Point mutations in a nanobody designed against a PqqD family protein

The target is a bacterial protein of the PqqD family, or possibly one domain of it. The site is largely helical and combines nonpolar side chains with charged and polar ones.

Target sequence: MKFLNKYSSTSQLTKRQALTLIPVKNIESSEEILNSGVVVIRYPVTMRPWIAKWIQRFKEPSPQIGSRKLQLDSLGTEVWKMIDGKRSVRDIVDTFAETHQLEGREAEVAVTQFLRNLGKRGLIGLQG

Starting nanobody (VHH) sequence: EVQLVESGGGLVQAGGSLRLSCVASGITFLSYNMAWYRQPPGNERDWVATILPSYTIYADSVKGRFTVSRDNAKNTLYLQMNSLEPEDTATYYCWDKNRKIWGQGTLVTVSS

Folding the sequences together gives this model.
């Protein structure tokens, strides 16, 4: 099982290889749909070890385990809703292209740019 | 008769900015699905950006530097080009994706 880390490890996959993988949402994330129809993702943030070590030095009884929100735009909301743990990236690209009457390159750029950004944040991984 | 006419091209120094316009005539409303393409000298047309009702999609080479917008009251599509580089030198075309018509093109030359 291959996971996208936000760091350099995902740069080893070709774009063609990544298209066959299946994106999955981070199970620790949650989502809220605003009245505008836009999705907001809430997810936990893991402290970097040096920050956690610094907080422990002050002997605070509860080091802060933070959470963050990411508000998606309309494109991100639509793609996010297609991530079901069953569709490959290629399936999502093809569906997006058909829905919007886009050529393959336009749809591929839109979908892969969004998925890459989510992967960098740890909000999704790719499964084979 | 539906026509697309681009304007706003010209000579600009690297790092400069230009705003292109694409005015549609012969129709009462711009198509929802419009795009910008460019053709560098001696090369094939290359996709720049696509505007849909709810989003705009940019090629990686221009993302962050170029912005597409529209003014439906004026039947006009815009391309704001910032941080121009010599590689941006091309004839720029607007494309109506629904009607499948090209504009005439406007030449942008970026000198270094």
């Amino acid at each position: 099982m291959k996971f996208l880390n936000k760091y350099s490890s995902t740069s080893q996959l070709t774009k063609r290889q990544a298209l066959t993988l299946i994106p999955v949402k981070n199970i620790e994330s949650s989502e809220e749909i605003l009245n505008s129809g836009v999705v907001v993702i809430r997810y936990p943030v893991t402290m970097r070890p040096w920050i956690a070590k610094w907080i422990q030095r002050f002997k605070e009884p509860s080091p802060q385990i933070g959470s963050r929100k990411l508000q998606l735009d309309s494109l991100g909301t639509e793609v996010w809703k297609m991530i079901d743990g069953k569709r490959s990236v290629r399936d999502i690209v093809d569906t997006f292209a058909e829905t919007h009457q886009l050529e393959g390159r336009e749809a591929e750029v839109a979908v892969t740019q969004f998925l890459r950004n989510l992967g960098k944040r740890g909000l999704i991984g790719l499964q084979g | 008769e539906v026509q697309l006419v681009e304007s706003g091209g010209g000579l600009v120094q690297a790092g400069g900015s230009l705003r292109l316009s694409c005015v549609a005539s012969g129709i009462t409303f711009l198509s929802y699905n419009m795009a910008w393409y460019r053709q560098p000298p001696g090369n094939e047309r290359d996709w720049v950006a696509t505007i849909l009702p709810s989003y705009t999609i940019y090629a990686d080479s221009v993302k962050g530097r170029f912005t597409v917008s529209r003014d439906n009251a004026k039947n006009t599509l815009y391309l704001q080009m910032n941080s121009l580089e010599p590689e941006d030198t091309a004839t720029y075309y607007c494309w109506d994706k629904n009607r499948k018509i090209w504009g005439q093109g406007t030449l942008v030359t970026v000198s270094s």

Numbering is sequential along each chain, not by an antibody scheme. All structures and binding outcomes here are computed predictions, not measurements. Each variant is compared with the parent, the best design up to that point, and every mutation is in the binder.

With T to S at position 50, in CDR2, the binder is expected to bind much less tightly. T50 hydrogen-bonds to target E106 and packs against it, whereas the variant has no reliable pose. Serine keeps the hydroxyl, so the missing methyl group may matter for packing or for orienting that bond.

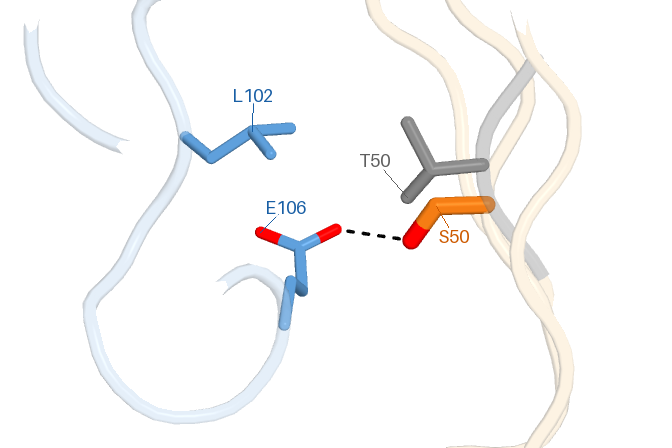
T to S at position 50 near target L102 and E106, with the old side chain gray, the new one orange and target residues blue. The close-ups each come from a single predicted structure, whose polar contacts are dashed; the text counts only contacts that most of the models share.

For Y to H at position 55, also in CDR2, predicted binding decreases relative to the parent. Y55 lies against target S74, L75, F96 and H100 and hydrogen-bonds to E78 and H100. The histidine variant cannot be placed with confidence; its smaller, more polar ring probably covers this surface less well.

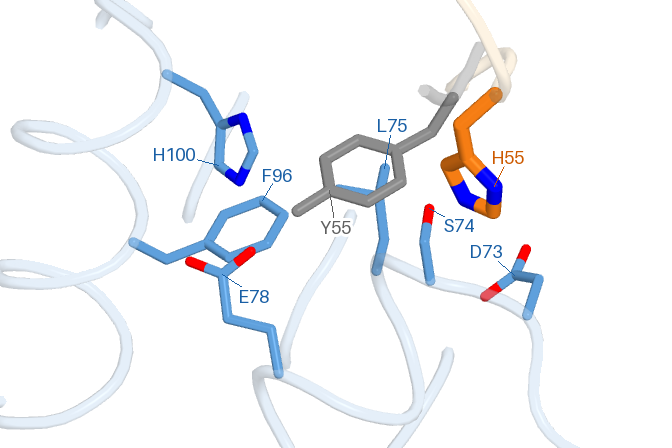
Y to H at position 55, with target D73, S74, L75, E78, F96 and H100.

N to Q at position 98, in CDR3, is expected to leave the complex about as strong. Either amide only grazes target Q101. Binder N33 gains hydrogen bonds to the backbone of target H100 and Q101, without evident benefit, and the parent is retained.

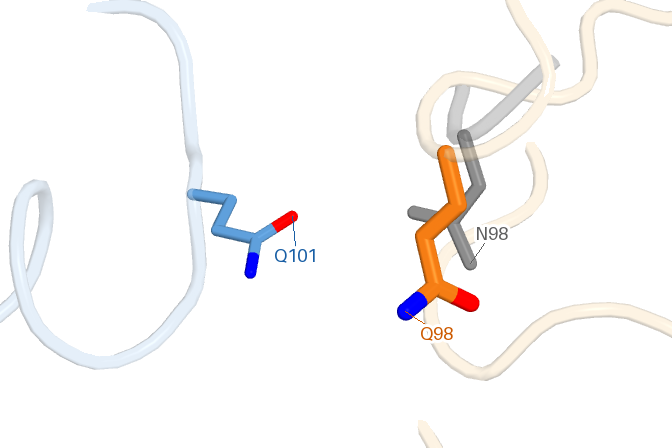
N to Q at position 98, with target Q101.

Introducing N to I at position 33, in CDR1, should make binding weaker. N33 makes only marginal contact with target H100, yet the variant's pose is uncertain. A branched, nonpolar side chain may sit poorly so near the target's polar backbone.

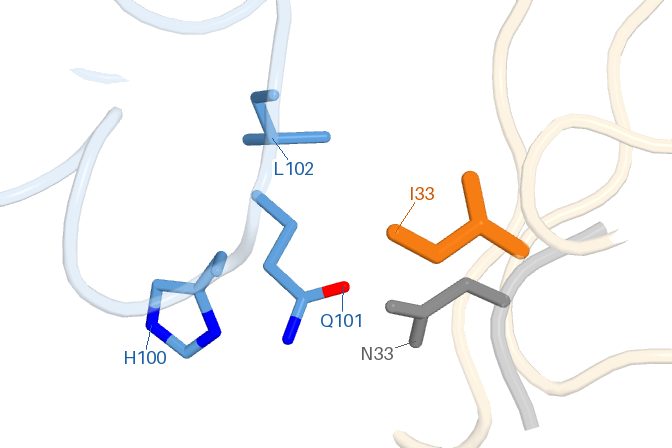
N to I at position 33, with target H100, Q101 and L102.

With L to N at position 52, in CDR2, binding is expected to be far weaker. L52 rests against target H100 and L102, and no dependable binding mode emerges with asparagine. Since the two residues are similar in size, nonpolar character is probably what this spot requires.

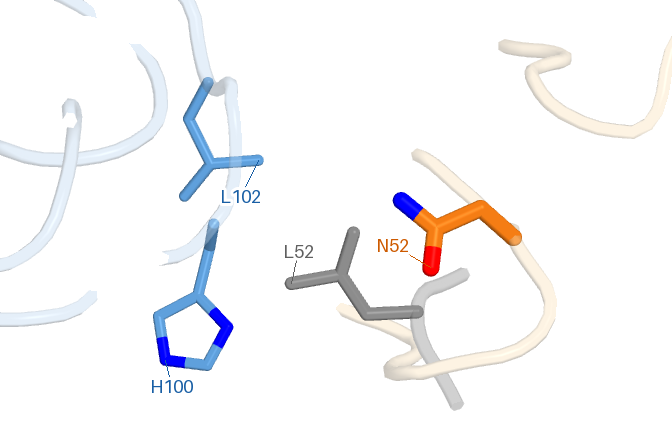
L to N at position 52, with target H100 and L102.

The variant with S to P at position 54, in CDR2, is predicted to bind less well than the parent. S54 just brushes target S74, and the proline variant has no well-defined pose. Proline removes a hydroxyl and restricts the backbone, either of which could disturb this loop.

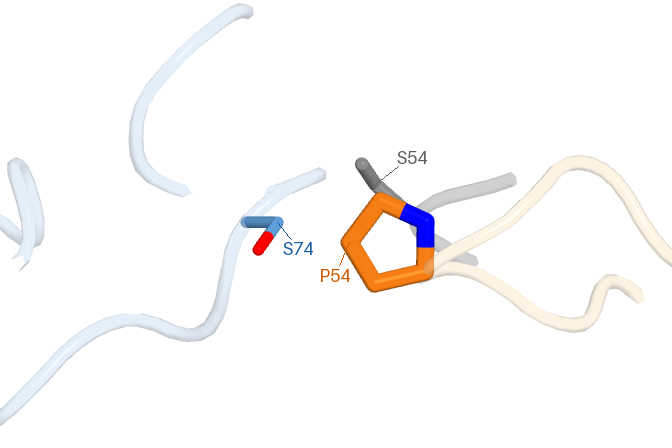
S to P at position 54, laid onto the parent's pose, with target S74.

Y to N at position 32, in CDR1, is expected to strengthen the complex. Neither residue contacts the target steadily, although binder framework residue W47 now packs against target R105. The effect appears indirect, and the contacts do not establish its cause. This variant becomes the parent.

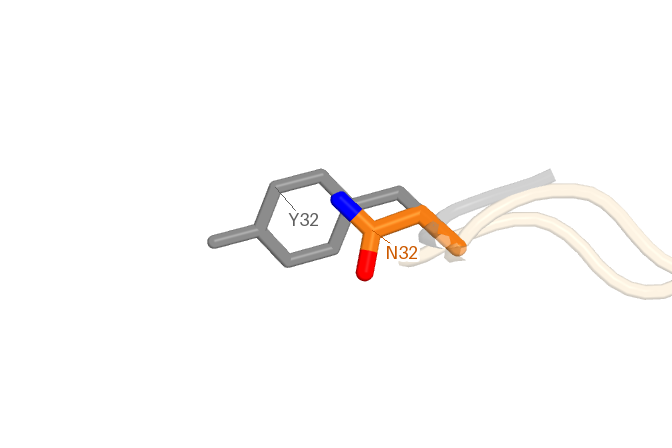
Y to N at position 32, with no target residue close enough to draw.

Adding Y to V at position 55 should make binding much weaker. The parent's tyrosine still covers target S74, L75, F96 and H100 and hydrogen-bonds to E78, while the valine variant lacks a trustworthy pose. Valine is nonpolar but probably too short to span this surface.

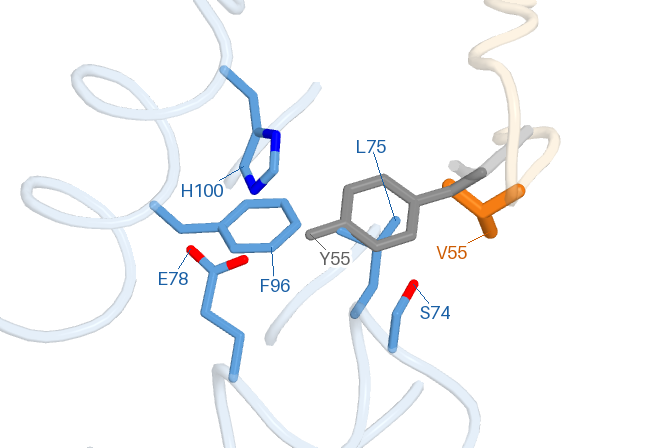
Y to V at position 55, with target S74, L75, E78, F96 and H100.

With Y to S at position 55, the binder is expected to bind less tightly. Of the tyrosine's contacts, serine keeps only the packing against target L75, suggesting that a hydroxyl cannot stand in for the ring. Why it fares less poorly than valine is unclear.

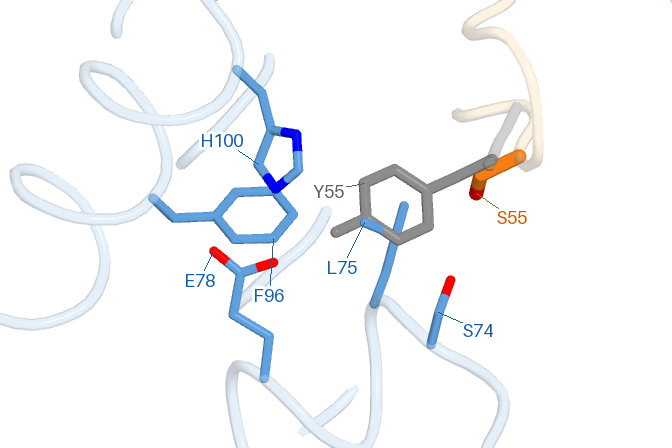
Y to S at position 55, with target S74, L75, E78, F96 and H100.

For Y to E at position 55, predicted binding falls far below that of the parent. The ring that meets target L75 and F96 is gone, and the variant cannot be positioned reliably. A carboxylate is likely to be unwelcome on this nonpolar patch, especially with the acidic D73 and E78 nearby.

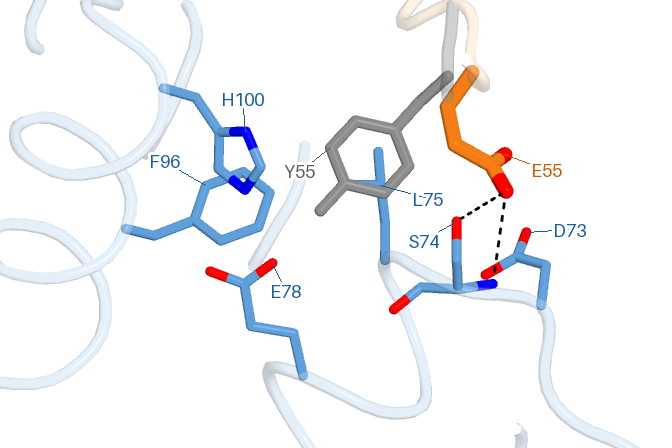
Y to E at position 55, with target D73, S74, L75, E78, F96 and H100.

Y to W at position 55 is expected to strengthen the complex greatly. Tryptophan keeps target L75 and F96, gives up S74, E78 and H100, and reaches G76, A110 and F114, while hydrogen-bonding to D73. The larger ring appears to fill a nonpolar pocket between helices, and its NH offers a donor suited to aspartate.

Elsewhere, binder L52 gains packing against target L75 and F96, and binder N33 hydrogen-bonds to the H100 backbone. Binder T50 stops packing against E106, while binder D60 loses its hydrogen bond to Q113 and K63 its packing there. This variant is carried forward as the parent.

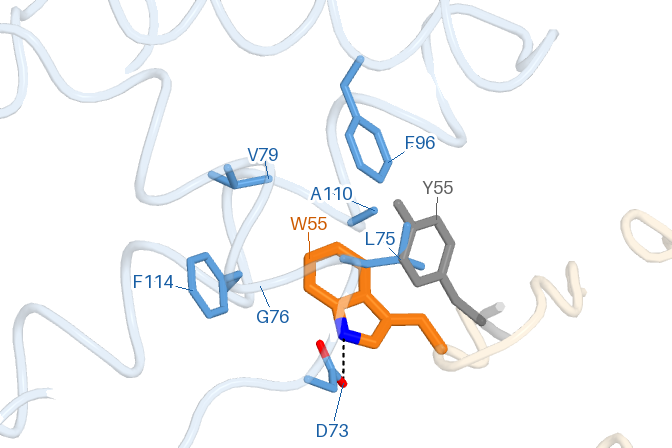
Y to W at position 55, with target D73, L75, G76, V79, F96, A110 and F114.

Introducing S to L at position 54 should weaken binding considerably. S54 now sits against target D73, and with leucine no convincing pose is found. Together with the proline result, this suggests a need for a small, polar residue here.

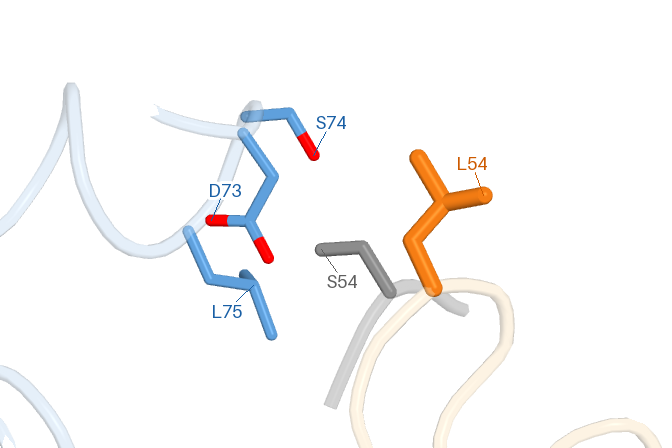
S to L at position 54, with target D73, S74 and L75.

With P to G at position 53, in CDR2, the binder is expected to bind more tightly. Neither residue has a steady target contact, but the neighbors shift: binder S54 exchanges packing against target D73 for a hydrogen bond to it, and binder L52 trades target L102 for H100. Glycine's backbone freedom may let the loop settle more favorably. The mutation is kept in the new parent.

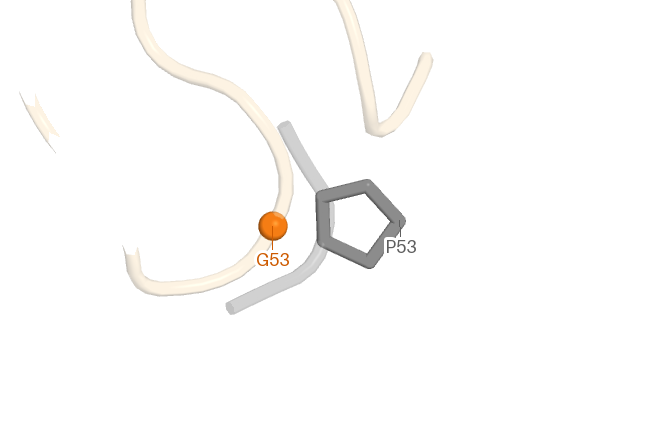
P to G at position 53, with no target residue near enough to show.

For W to D at position 55, predicted binding drops steeply relative to the parent. Aspartate hydrogen-bonds to target S74 and still meets L75, but abandons the rest of the pocket and brings a like charge close to D73. Binder S54 loses its bond to D73, and binder L52 and I57 lose packing against F96 and V109, respectively. New hydrogen bonds from binder W47 to E106 and D60 to Q113 apparently cannot offset the lost packing and likely repulsion.

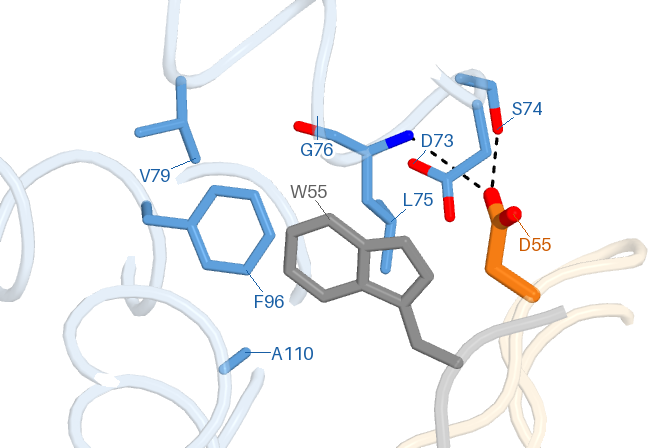
W to D at position 55, with target D73, S74, L75, G76, V79, F96 and A110.

N to S at position 33 is expected to leave the strength of the complex essentially unchanged. The hydrogen bond to the backbone of target H100 disappears, and serine makes only glancing contact with L102. That bond therefore seems dispensable, and the earlier isoleucine result more likely reflects bulk or nonpolar character. The parent keeps N33.

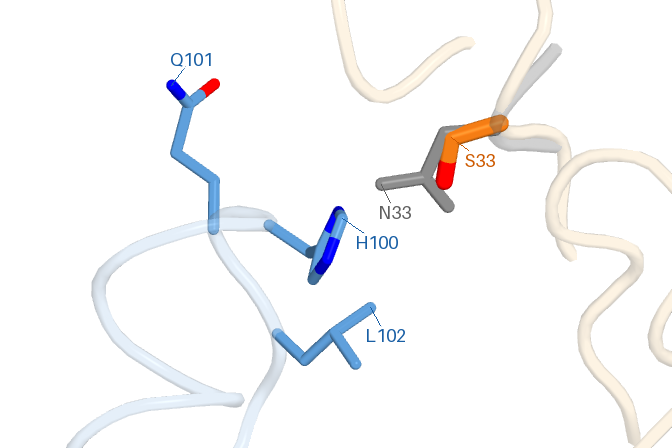
N to S at position 33, with target H100, Q101 and L102.

Adding W to S at position 55 should make binding far weaker. Serine still hydrogen-bonds to target D73, but all of the tryptophan's packing is lost, as is the bond from binder S54 to D73. A hydrogen bond from position 55 is thus apparently insufficient without a ring in the pocket.

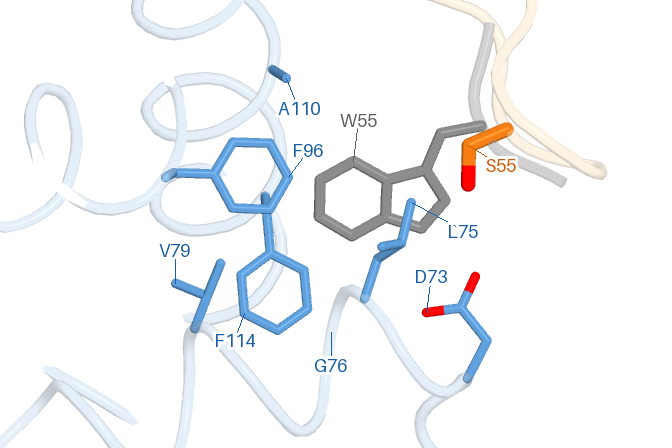
W to S at position 55, with target D73, L75, G76, V79, F96, A110 and F114.

With I to V at position 57, in CDR2, the binder is expected to bind about as tightly. Both side chains pack against target V109 and A110, so isoleucine's extra carbon seems to add little. The parent stands.

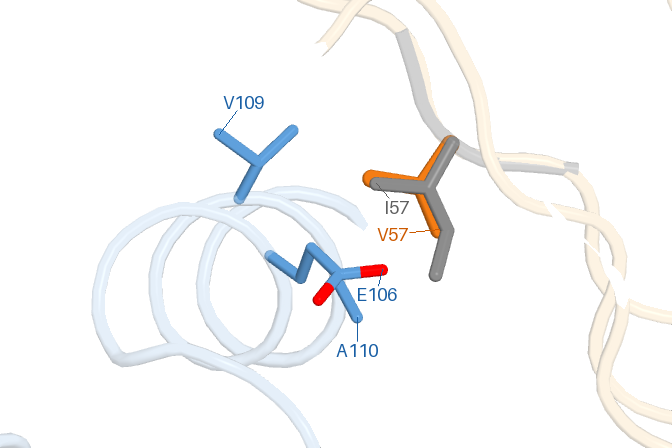
I to V at position 57, with target E106, V109 and A110.

The best design overall carries Y to N at position 32, P to G at position 53 and Y to W at position 55. It is predicted to bind far more tightly than the starting nanobody, with a confidently modelled interface.

Final sequence: EVQLVESGGGLVQAGGSLRLSCVASGITFLSNNMAWYRQPPGNERDWVATILGSWTIYADSVKGRFTVSRDNAKNTLYLQMNSLEPEDTATYYCWDKNRKIWGQGTLVTVSS

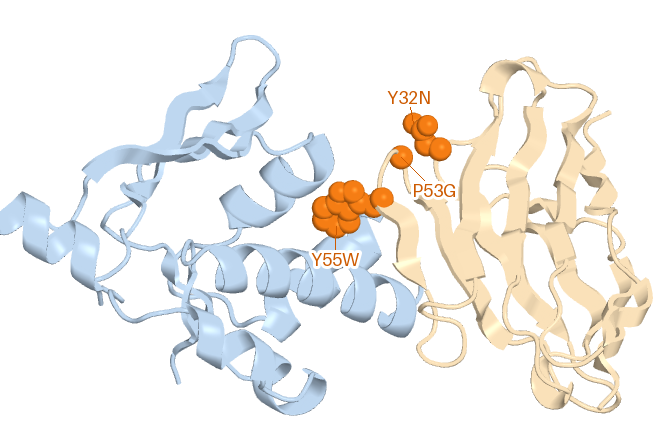
The whole final complex, with the target pale blue, the binder pale orange and side chains that differ from the start as orange spheres.

Against this target, the predictions favor an interface built around CDR2. Binder position 55 is best served by a large aromatic residue, with tryptophan contacting target L75, G76, F96, A110 and F114 and hydrogen-bonding to D73. Around it they favor nonpolar leucine at 52, small polar serine at 54, threonine at 50 against target E106, and isoleucine or valine at 57. Glycine at 53 and asparagine at 32 appear to help indirectly, while 33 accepts asparagine or serine and 98 either amide.

The final model also contains salt bridges from binder D46, D60 and K97 to target R105, K15 and E106, respectively, a hydrogen bond from binder Y37 to E103, and binder W47 packed against R105, E106 and V109; none of these binder positions is tested by mutation. The predictions disfavor smaller or acidic residues at 55, proline or leucine at 54, a polar amide at 52, isoleucine at 33, and even the loss of a methyl group at 50.